Nanobody variants against a DUF982 domain-containing protein

The target is a DUF982 domain-containing protein from Hyphomicrobiales.

Target sequence: MNHGRFDEPVTILVGMGFPARIENAMEAYALLQDWPALQRSGAHTLALNACKAGVAGDVDPETVRATLIAFARRNDILVENTGPLPHGTDAGAGSGRSSFP

Starting nanobody, numbered sequentially along the chain like the target: QVQLQESGGGLVQPGGSLRLSCAASGFIISFANMSWVRQAPGEGREWVSYISFFNDDKYYADSVKGRFTIARDNVKNTLYLLMDSLKSDDTAVYYCARVYAFPGRRGNPDAFLVWGQGTQVTVSS

Predicted starting complex, target first:
Amino acid sequence: MNHGRFDEPVTILVGMGFPARIENAMEAYALLQDWPALQRSGAHTLALNACKAGVAGDVDPETVRATLIAFARRNDILVENTGPLPHGTDAGAGSGRSSFP
Amino acid sequence: QVQLQESGGGLVQPGGSLRLSCAASGFIISFANMSWVRQAPGEGREWVSYISFFNDDKYYADSVKGRFTIARDNVKNTLYLLMDSLKSDDTAVYYCARVYAFPGRRGNPDAFLVWGQGTQVTVSS
Repeated sequence: MNHGRFDEPVTILVGMGFPARIENAMEAYALLQDWPALQRSGAHTLALNACKAGVAGDVDPETVRATLIAFARRNDILVENTGPLPHGTDAGAGSGRSSFP
Repeated sequence: QVQLQESGGGLVQPGGSLRLSCAASGFIISFANMSWVRQAPGEGREWVSYISFFNDDKYYADSVKGRFTIARDNVKNTLYLLMDSLKSDDTAVYYCARVYAFPGRRGNPDAFLVWGQGTQVTVSS
């Protein structure tokens, strides 16, 4: 279900650098709900509330998208090279990494 | 209660195949970023594969690319790792993990929300 679809997706780096491509307000809301409680900030609260309002239809999708981008930029997790890519490729950690807590 | 339970490990000859399963409960797997991680004896944990929520963007470590396939079945709420052309270097305990949308510090275990208990894969020559 793609209610509240963004004009363009927003790509956010999560965890240890894994990309998450966010295409609508529902996906943005689900991702922000998956944020650890002890790491939530005022910026997280604002973004979560905007996404919740977008899912409810009270805020338009592009306003939600702009709010998500601002949150991601503030946290240095936004992927800003947003031109269309032909396909997803291997962007994972390089081979040979053995230390991982 | 959020839980992950891995299964499907075992003893296999080099060149063999296995399918690992990770049954998720307490959350809907299609709304989560998921990963496979392995730990060989005496080694740190090594990231193996990742799948993003809501789509099929899939990523693999160079050491397993072309041999392993991550997949999920949203009806069964289950994540899979299909392993082909197994080598002795693939011997490890394999864990599935739910990945937070948290921009954690390097080495912070809170970057992975939930871990399973692991399943042993042994490739014996």

All structures and binding effects described here are computational predictions, with no experimental measurements behind them.

The first trial changes the nanobody's Asn55 to Arg in CDR2, where the asparagine only grazes target Arg21. The mutation is predicted to be neutral, and the starting design remains the parent sequence. In a shifted pose, the arginine forms salt bridges with target Glu23 and Glu27 but also lies near Arg21, so attraction and repulsion may roughly cancel.

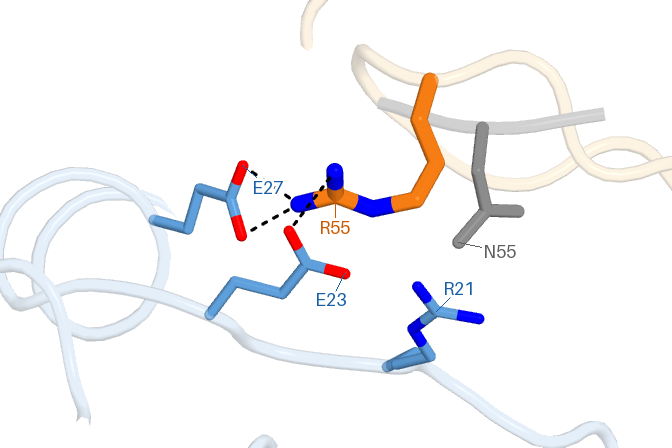
Asn55 to Arg, with the old side chain in gray, the new one in orange, and target Arg21, Glu23 and Glu27 in blue. Here and below, any dashes link polar atoms that lie close in one sampled model; the description keeps to bonds found in a majority of the models.

Next is Tyr100 to Arg in CDR3. The tyrosine rests against target Asp34 and shares a backbone hydrogen bond with target Gly15. The variant scores below the parent sequence and is dropped. It yields no reliable pose, so there are no new contacts to explain the result.

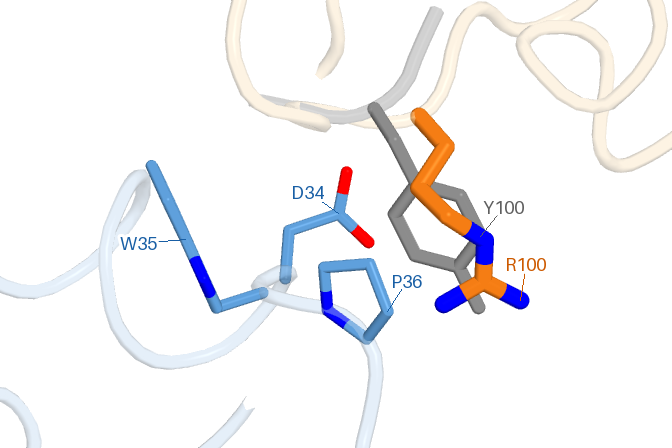
Tyr100 to Arg, with target Asp34, Trp35 and Pro36.

The third trial combines Phe102 to Gly and Ala111 to Asn in CDR3. Phe102 lies against target Pro36, while Ala111 has no consistent partner. The predicted effect is positive, and both mutations enter the parent sequence. As the pose shifts, Gly102 only skims the target, Asn111 hydrogen-bonds to the backbone of target Gly15, and binder Tyr59 and Ala101 gain bonds to the backbones of target Pro19 and Gly15, respectively. A less bulky loop with an added amide may suit this stretch of main chain, although neither mutation can be credited alone.

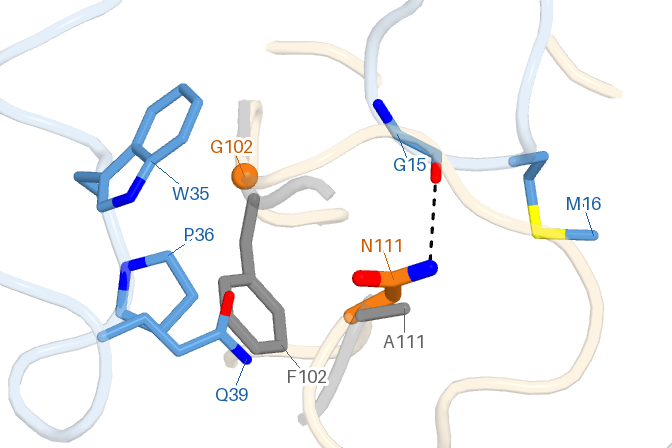
Phe102 to Gly and Ala111 to Asn, with target Gly15, Met16, Trp35, Pro36 and Gln39.

Pro109 to Leu alters a CDR3 residue with no stable target contact. The modelled interaction gets stronger, and the leucine is carried forward. It merely brushes target Met16, but the pose adjusts: binder Ala101 meets target Trp35, binder Pro103 meets target Ile77, and the backbone bond to target Gly15 passes from Ala101 to Gly102. The gain may be indirect, with the loop settling differently once proline's constraint is lifted.

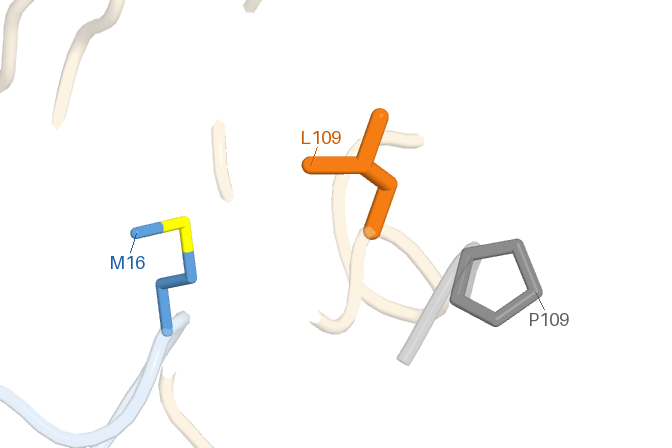
Pro109 to Leu, beside target Met16.

Gly104 to Arg adds a long, charged side chain where CDR3 lightly touches target Gly15, Met16 and Gly17. It is predicted to be deleterious and is not kept. The arginine makes a salt bridge with target Asp76 and a backbone bond with target Asn75, but the shifted binder loses the backbone bonds from Ala101 to target Asp34 and from Gly102 to target Gly15. The new contacts apparently do not repay that loss.

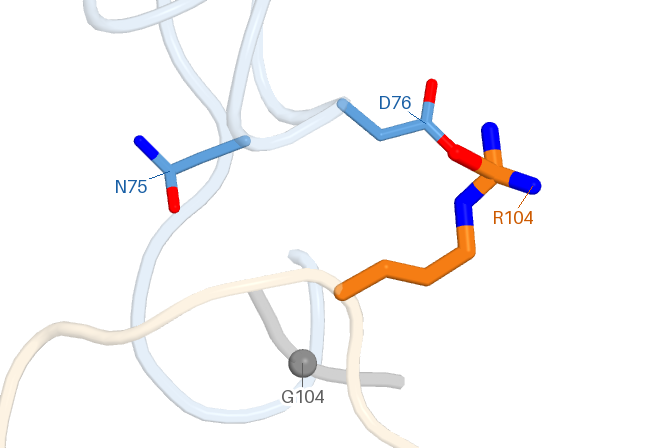
Gly104 to Arg near target Asn75 and Asp76, with the old binder laid onto the new pose.

Asn111 to Gln lengthens a binder side chain that by now sits against target Gly15 and hydrogen-bonds to both its backbone and target Gln39. The variant scores far below the parent sequence. Glutamine makes neither bond, and the altered pose also loses the backbone bond between binder Arg106 and target Met16. One extra methylene probably puts the amide out of register with its partners.

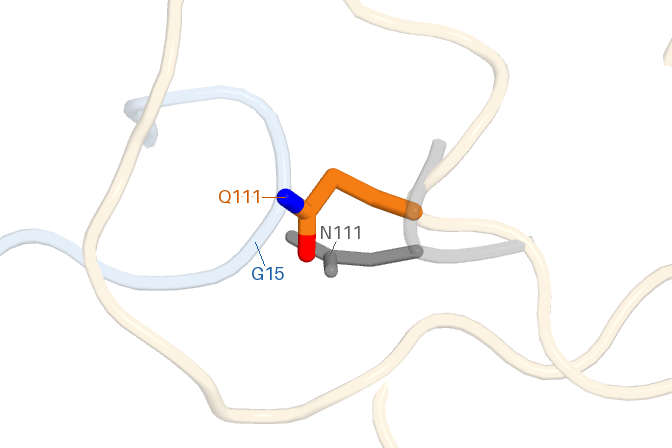
Asn111 to Gln near target Gly15, with the old binder superposed on the new pose.

Arg98 to Asn replaces the CDR3 residue that forms a salt bridge with target Asp34. The predicted effect is strongly negative, so the arginine stays. The variant cannot be placed on the target with confidence, but loss of the charge pair is a plausible cause, since asparagine is both short and neutral.

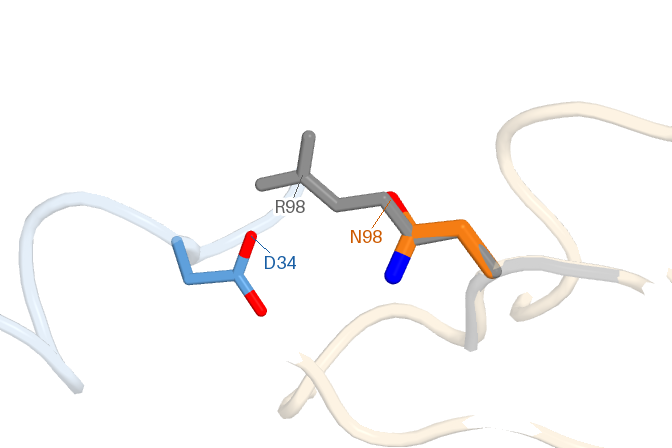
Arg98 to Asn near target Asp34, with the variant laid onto the earlier design's pose.

Tyr100 to Gly removes a binder ring that now lies across target Asp34 and Pro36. The modelled interaction gets much weaker, and the mutation is discarded. Glycine hardly reaches the target, the pose moves, and binder Asn111 loses its bond to target Gln39. A substantial side chain here probably both covers the surface and steadies CDR3.

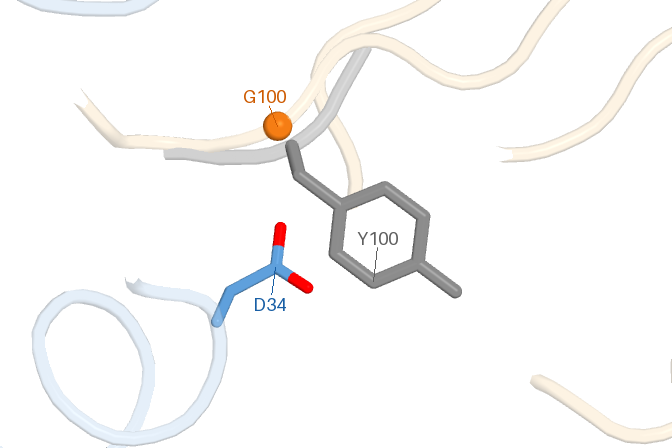
Tyr100 to Gly near target Asp34, with the old binder overlaid on the new pose.

In CDR2, Tyr50 to Leu exchanges a ring that leans on target Phe18. This variant scores below the parent sequence and is set aside. The pose shifts and leucine makes only glancing contact with Phe18, suggesting that hydrophobicity is not enough without the reach and flat face of the ring.

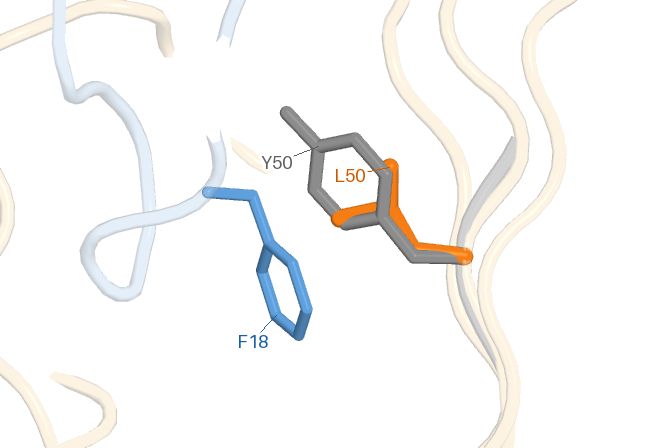
Tyr50 to Leu near target Phe18, with the old binder laid onto the new pose.

Asn33 to Ser shortens a CDR1 residue in marginal contact with target Val14. The change is predicted to be neutral, and asparagine is retained. Serine has no persistent target contact, and there was presumably little to lose.

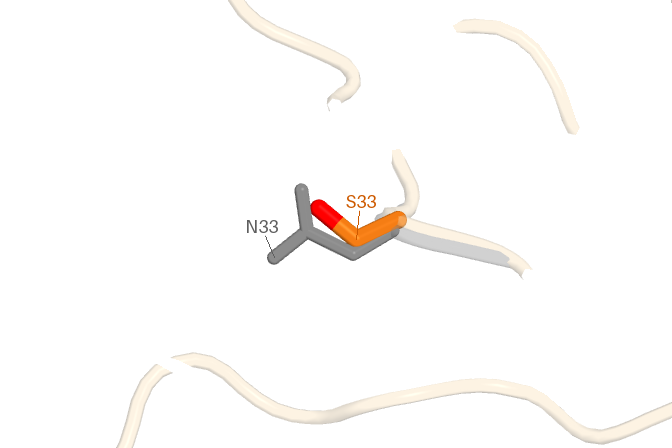
Asn33 to Ser, with the old binder laid onto the new pose and no target residue close enough to draw.

The next trial pairs Gly102 to Phe with Arg105 to Asp in CDR3. Gly102 shares a backbone bond with target Gly15, and Arg105 skims the target loop from Gly15 to Gly17. The predicted effect is negative, and neither mutation is kept. In a shifted pose, the restored phenylalanine contacts target Trp35, Pro36 and Gln39 but lacks the backbone bond, while Asp105 finds no partner. The ring may draw CDR3 away from Gly15, though the charge reversal could also contribute.

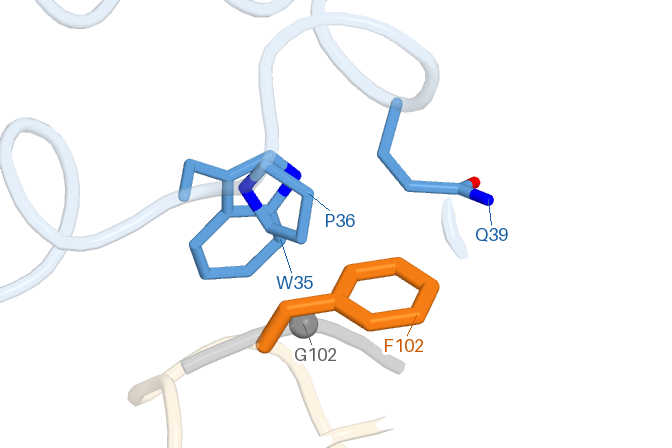
Gly102 to Phe, with target Trp35, Pro36 and Gln39.

Phe53 to Met changes a CDR2 residue lying against Ala30 and Leu31 on a target helix. It is predicted to be strongly beneficial and joins the parent sequence. Methionine keeps Leu31 and reaches target Ala20. Nearby, binder Tyr50 and Ser52 gain hydrogen bonds to the backbones of target Val14 and Pro19, respectively, and binder Asn55 settles against target Arg21. The flexible side chain probably fits between strand and helix better than a rigid ring, letting its neighbours engage.

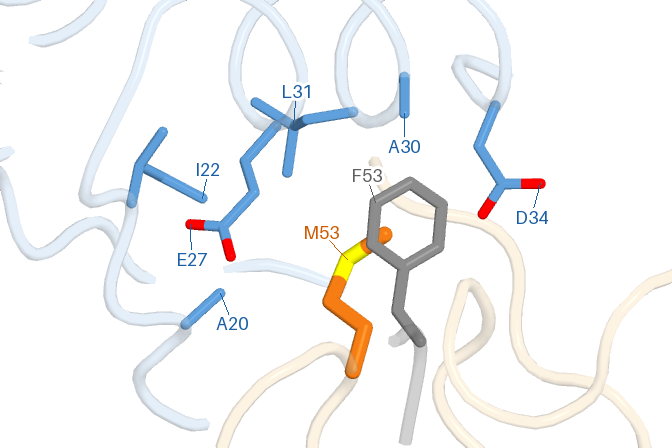
Phe53 to Met, among target Ala20, Ile22, Glu27, Ala30, Leu31 and Asp34.

Tyr100 to Met returns to the binder position covering target Asp34 and Pro36. The variant scores about level with the parent sequence, which keeps its tyrosine. Methionine covers the same two residues, although binder Ala101 loses contact with target Val14 and binder Leu113 with Pro36. Taken with the arginine and glycine variants, this suggests a need for uncharged bulk that does not have to be aromatic.

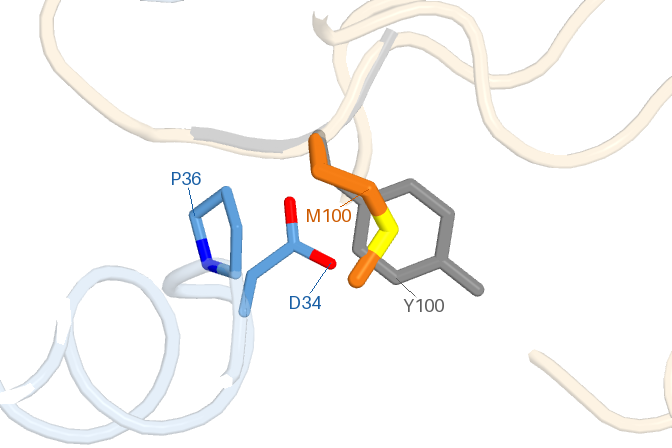
Tyr100 to Met, with target Asp34 and Pro36.

Ser52 to Ile and Asn111 to Tyr are then made together in the binder. Ser52 hydrogen-bonds to the backbone of target Pro19, and Asn111 to target Gly15 and Gln39. The modelled interaction gets much weaker, so both are dropped. The pose moves, with isoleucine against target Phe18 and Ala20 and tyrosine making no steady contact. Hydrogen bonds disappear at both sites, which probably outweighs the added packing, but the cost cannot be divided between them.

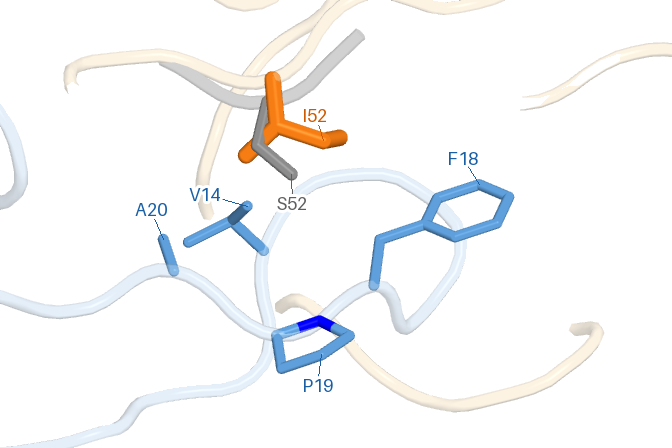
Ser52 to Ile, with target Val14, Phe18, Pro19 and Ala20.

Another trial couples Tyr59 to Asp with Asn111 to Trp. Binder Tyr59 rests on target Phe18, while Asn111 bridges target Gly15 and Gln39. The pair is predicted to be strongly deleterious and is not retained. Aspartate still contacts Phe18, tryptophan only grazes target Met16, and binder Tyr50 and Ser52 lose their bonds to the target backbone. Losing the amide and putting a charge beside a hydrophobic ring could each be responsible.

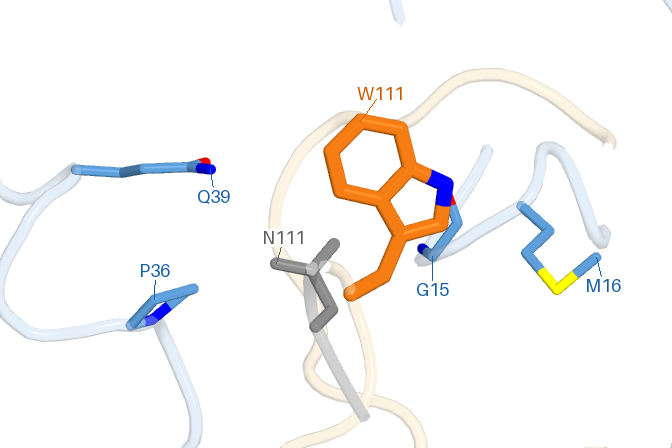
Asn111 to Trp, with target Gly15, Met16, Pro36 and Gln39.

Arg105 to Lys alters the CDR3 residue that brushes target Gly15, Met16 and Gly17. The modelled interaction is essentially unchanged, and the parent sequence stands. Lysine makes the same light contacts with the same charge, so arginine's guanidinium group seems to have no special role here.

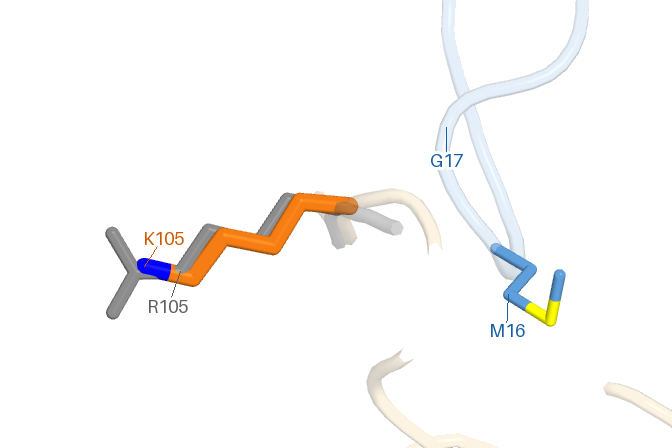
Arg105 to Lys, beside target Met16 and Gly17.

Asn33 to Trp enlarges the CDR1 residue that just reaches target Val14. The variant scores far below the parent sequence. Tryptophan presses against target Val14, Ala20 and Leu31, but the pose shifts and the bonds from binder Tyr50 and Ser52 to the target backbone are lost. Since serine was tolerated, the likely problem is bulk that displaces CDR2.

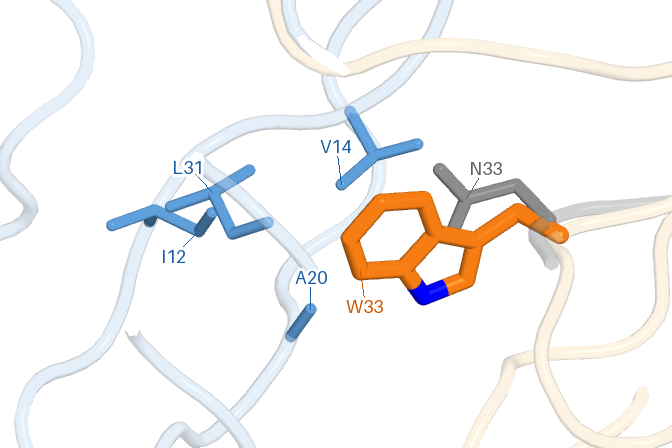
Asn33 to Trp, with target Ile12, Val14, Ala20 and Leu31.

Phe54 to Tyr adds a hydroxyl to a CDR2 ring seated on target Ile22, Glu27 and Ala30. The predicted effect is strongly negative, and phenylalanine stays. Tyrosine keeps Ile22 but otherwise lies against target Ala20 and Leu31, while binder Ala101 loses its own contact with Leu31. The hydroxyl may be hard to accommodate in the original site, though these modest changes do not fully explain so large an effect.

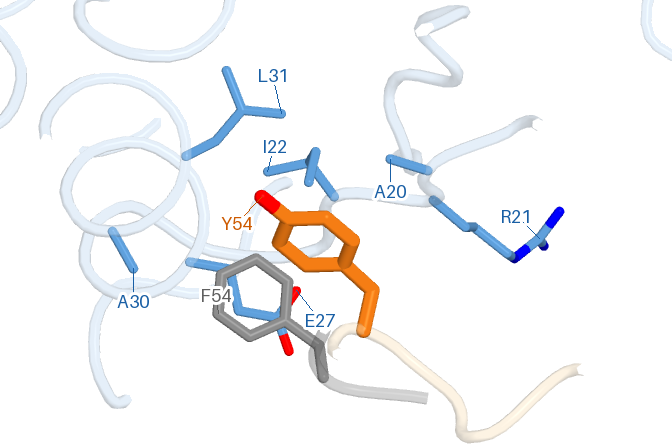
Phe54 to Tyr, among target Ala20, Arg21, Ile22, Glu27, Ala30 and Leu31.

Gly102 to Ile with Arg106 to Asp changes two CDR3 residues whose backbones bond to those of target Gly15 and Met16, respectively. The modelled interaction gets much weaker, and neither mutation is kept. Both bonds vanish as the pose shifts, leaving isoleucine against target Trp35, Pro36 and Gln39 and aspartate without a partner. This resembles the earlier pair containing Phe102, but again added bulk cannot be separated from a charge reversal.

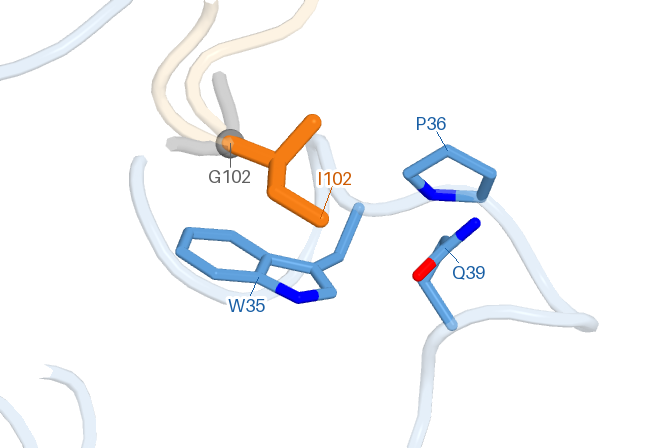
Gly102 to Ile, with target Trp35, Pro36 and Gln39.

The best design overall carries Phe53 to Met, Phe102 to Gly, Pro109 to Leu and Ala111 to Asn. It scores far above the starting nanobody, and its interface is predicted with confidence.

Final sequence: QVQLQESGGGLVQPGGSLRLSCAASGFIISFANMSWVRQAPGEGREWVSYISMFNDDKYYADSVKGRFTIARDNVKNTLYLLMDSLKSDDTAVYYCARVYAGPGRRGNLDNFLVWGQGTQVTVSS

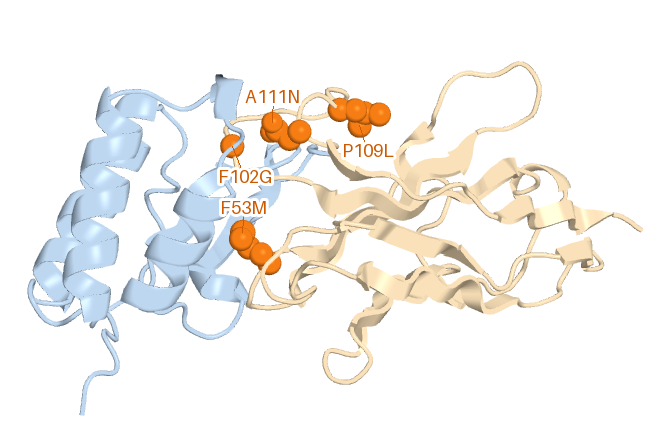
The whole final complex, with the target in pale blue, the binder in pale orange and the side chains that differ from the start as orange spheres.

Against this target, the predictions favor a binder that hydrogen-bonds to the main chain from target Val14 to Pro19. Binder Tyr50, Ser52 and Asn111 do this with their side chains, and Gly102 and Arg106 with their backbones. Position 111 appears to need asparagine's exact reach, which also serves target Gln39. Leucine is preferred to proline at 109, and glycine looks best at 102, although that position was only changed in pairs.

Around those bonds, the predictions favor aromatic binder residues against target Phe18, supplied by Trp47, Tyr50 and Tyr59, a flexible methionine at 53 between target Ala20 and Leu31, and phenylalanine at 54 against target Ile22, Glu27 and Ala30. Target Asp34 is best met by a salt bridge from binder Arg98 and a large uncharged side chain at 100, with Ala101 and Pro103 lying against neighbouring target Trp35.

The predictions disfavor tryptophan at binder position 33, leucine at 50, a hydroxyl on the ring at 54, glycine or arginine at 100, arginine at 104 and anything longer than asparagine at 111. More generally, they disfavor new packing or salt bridges that come at the cost of the existing hydrogen bonds to the target backbone.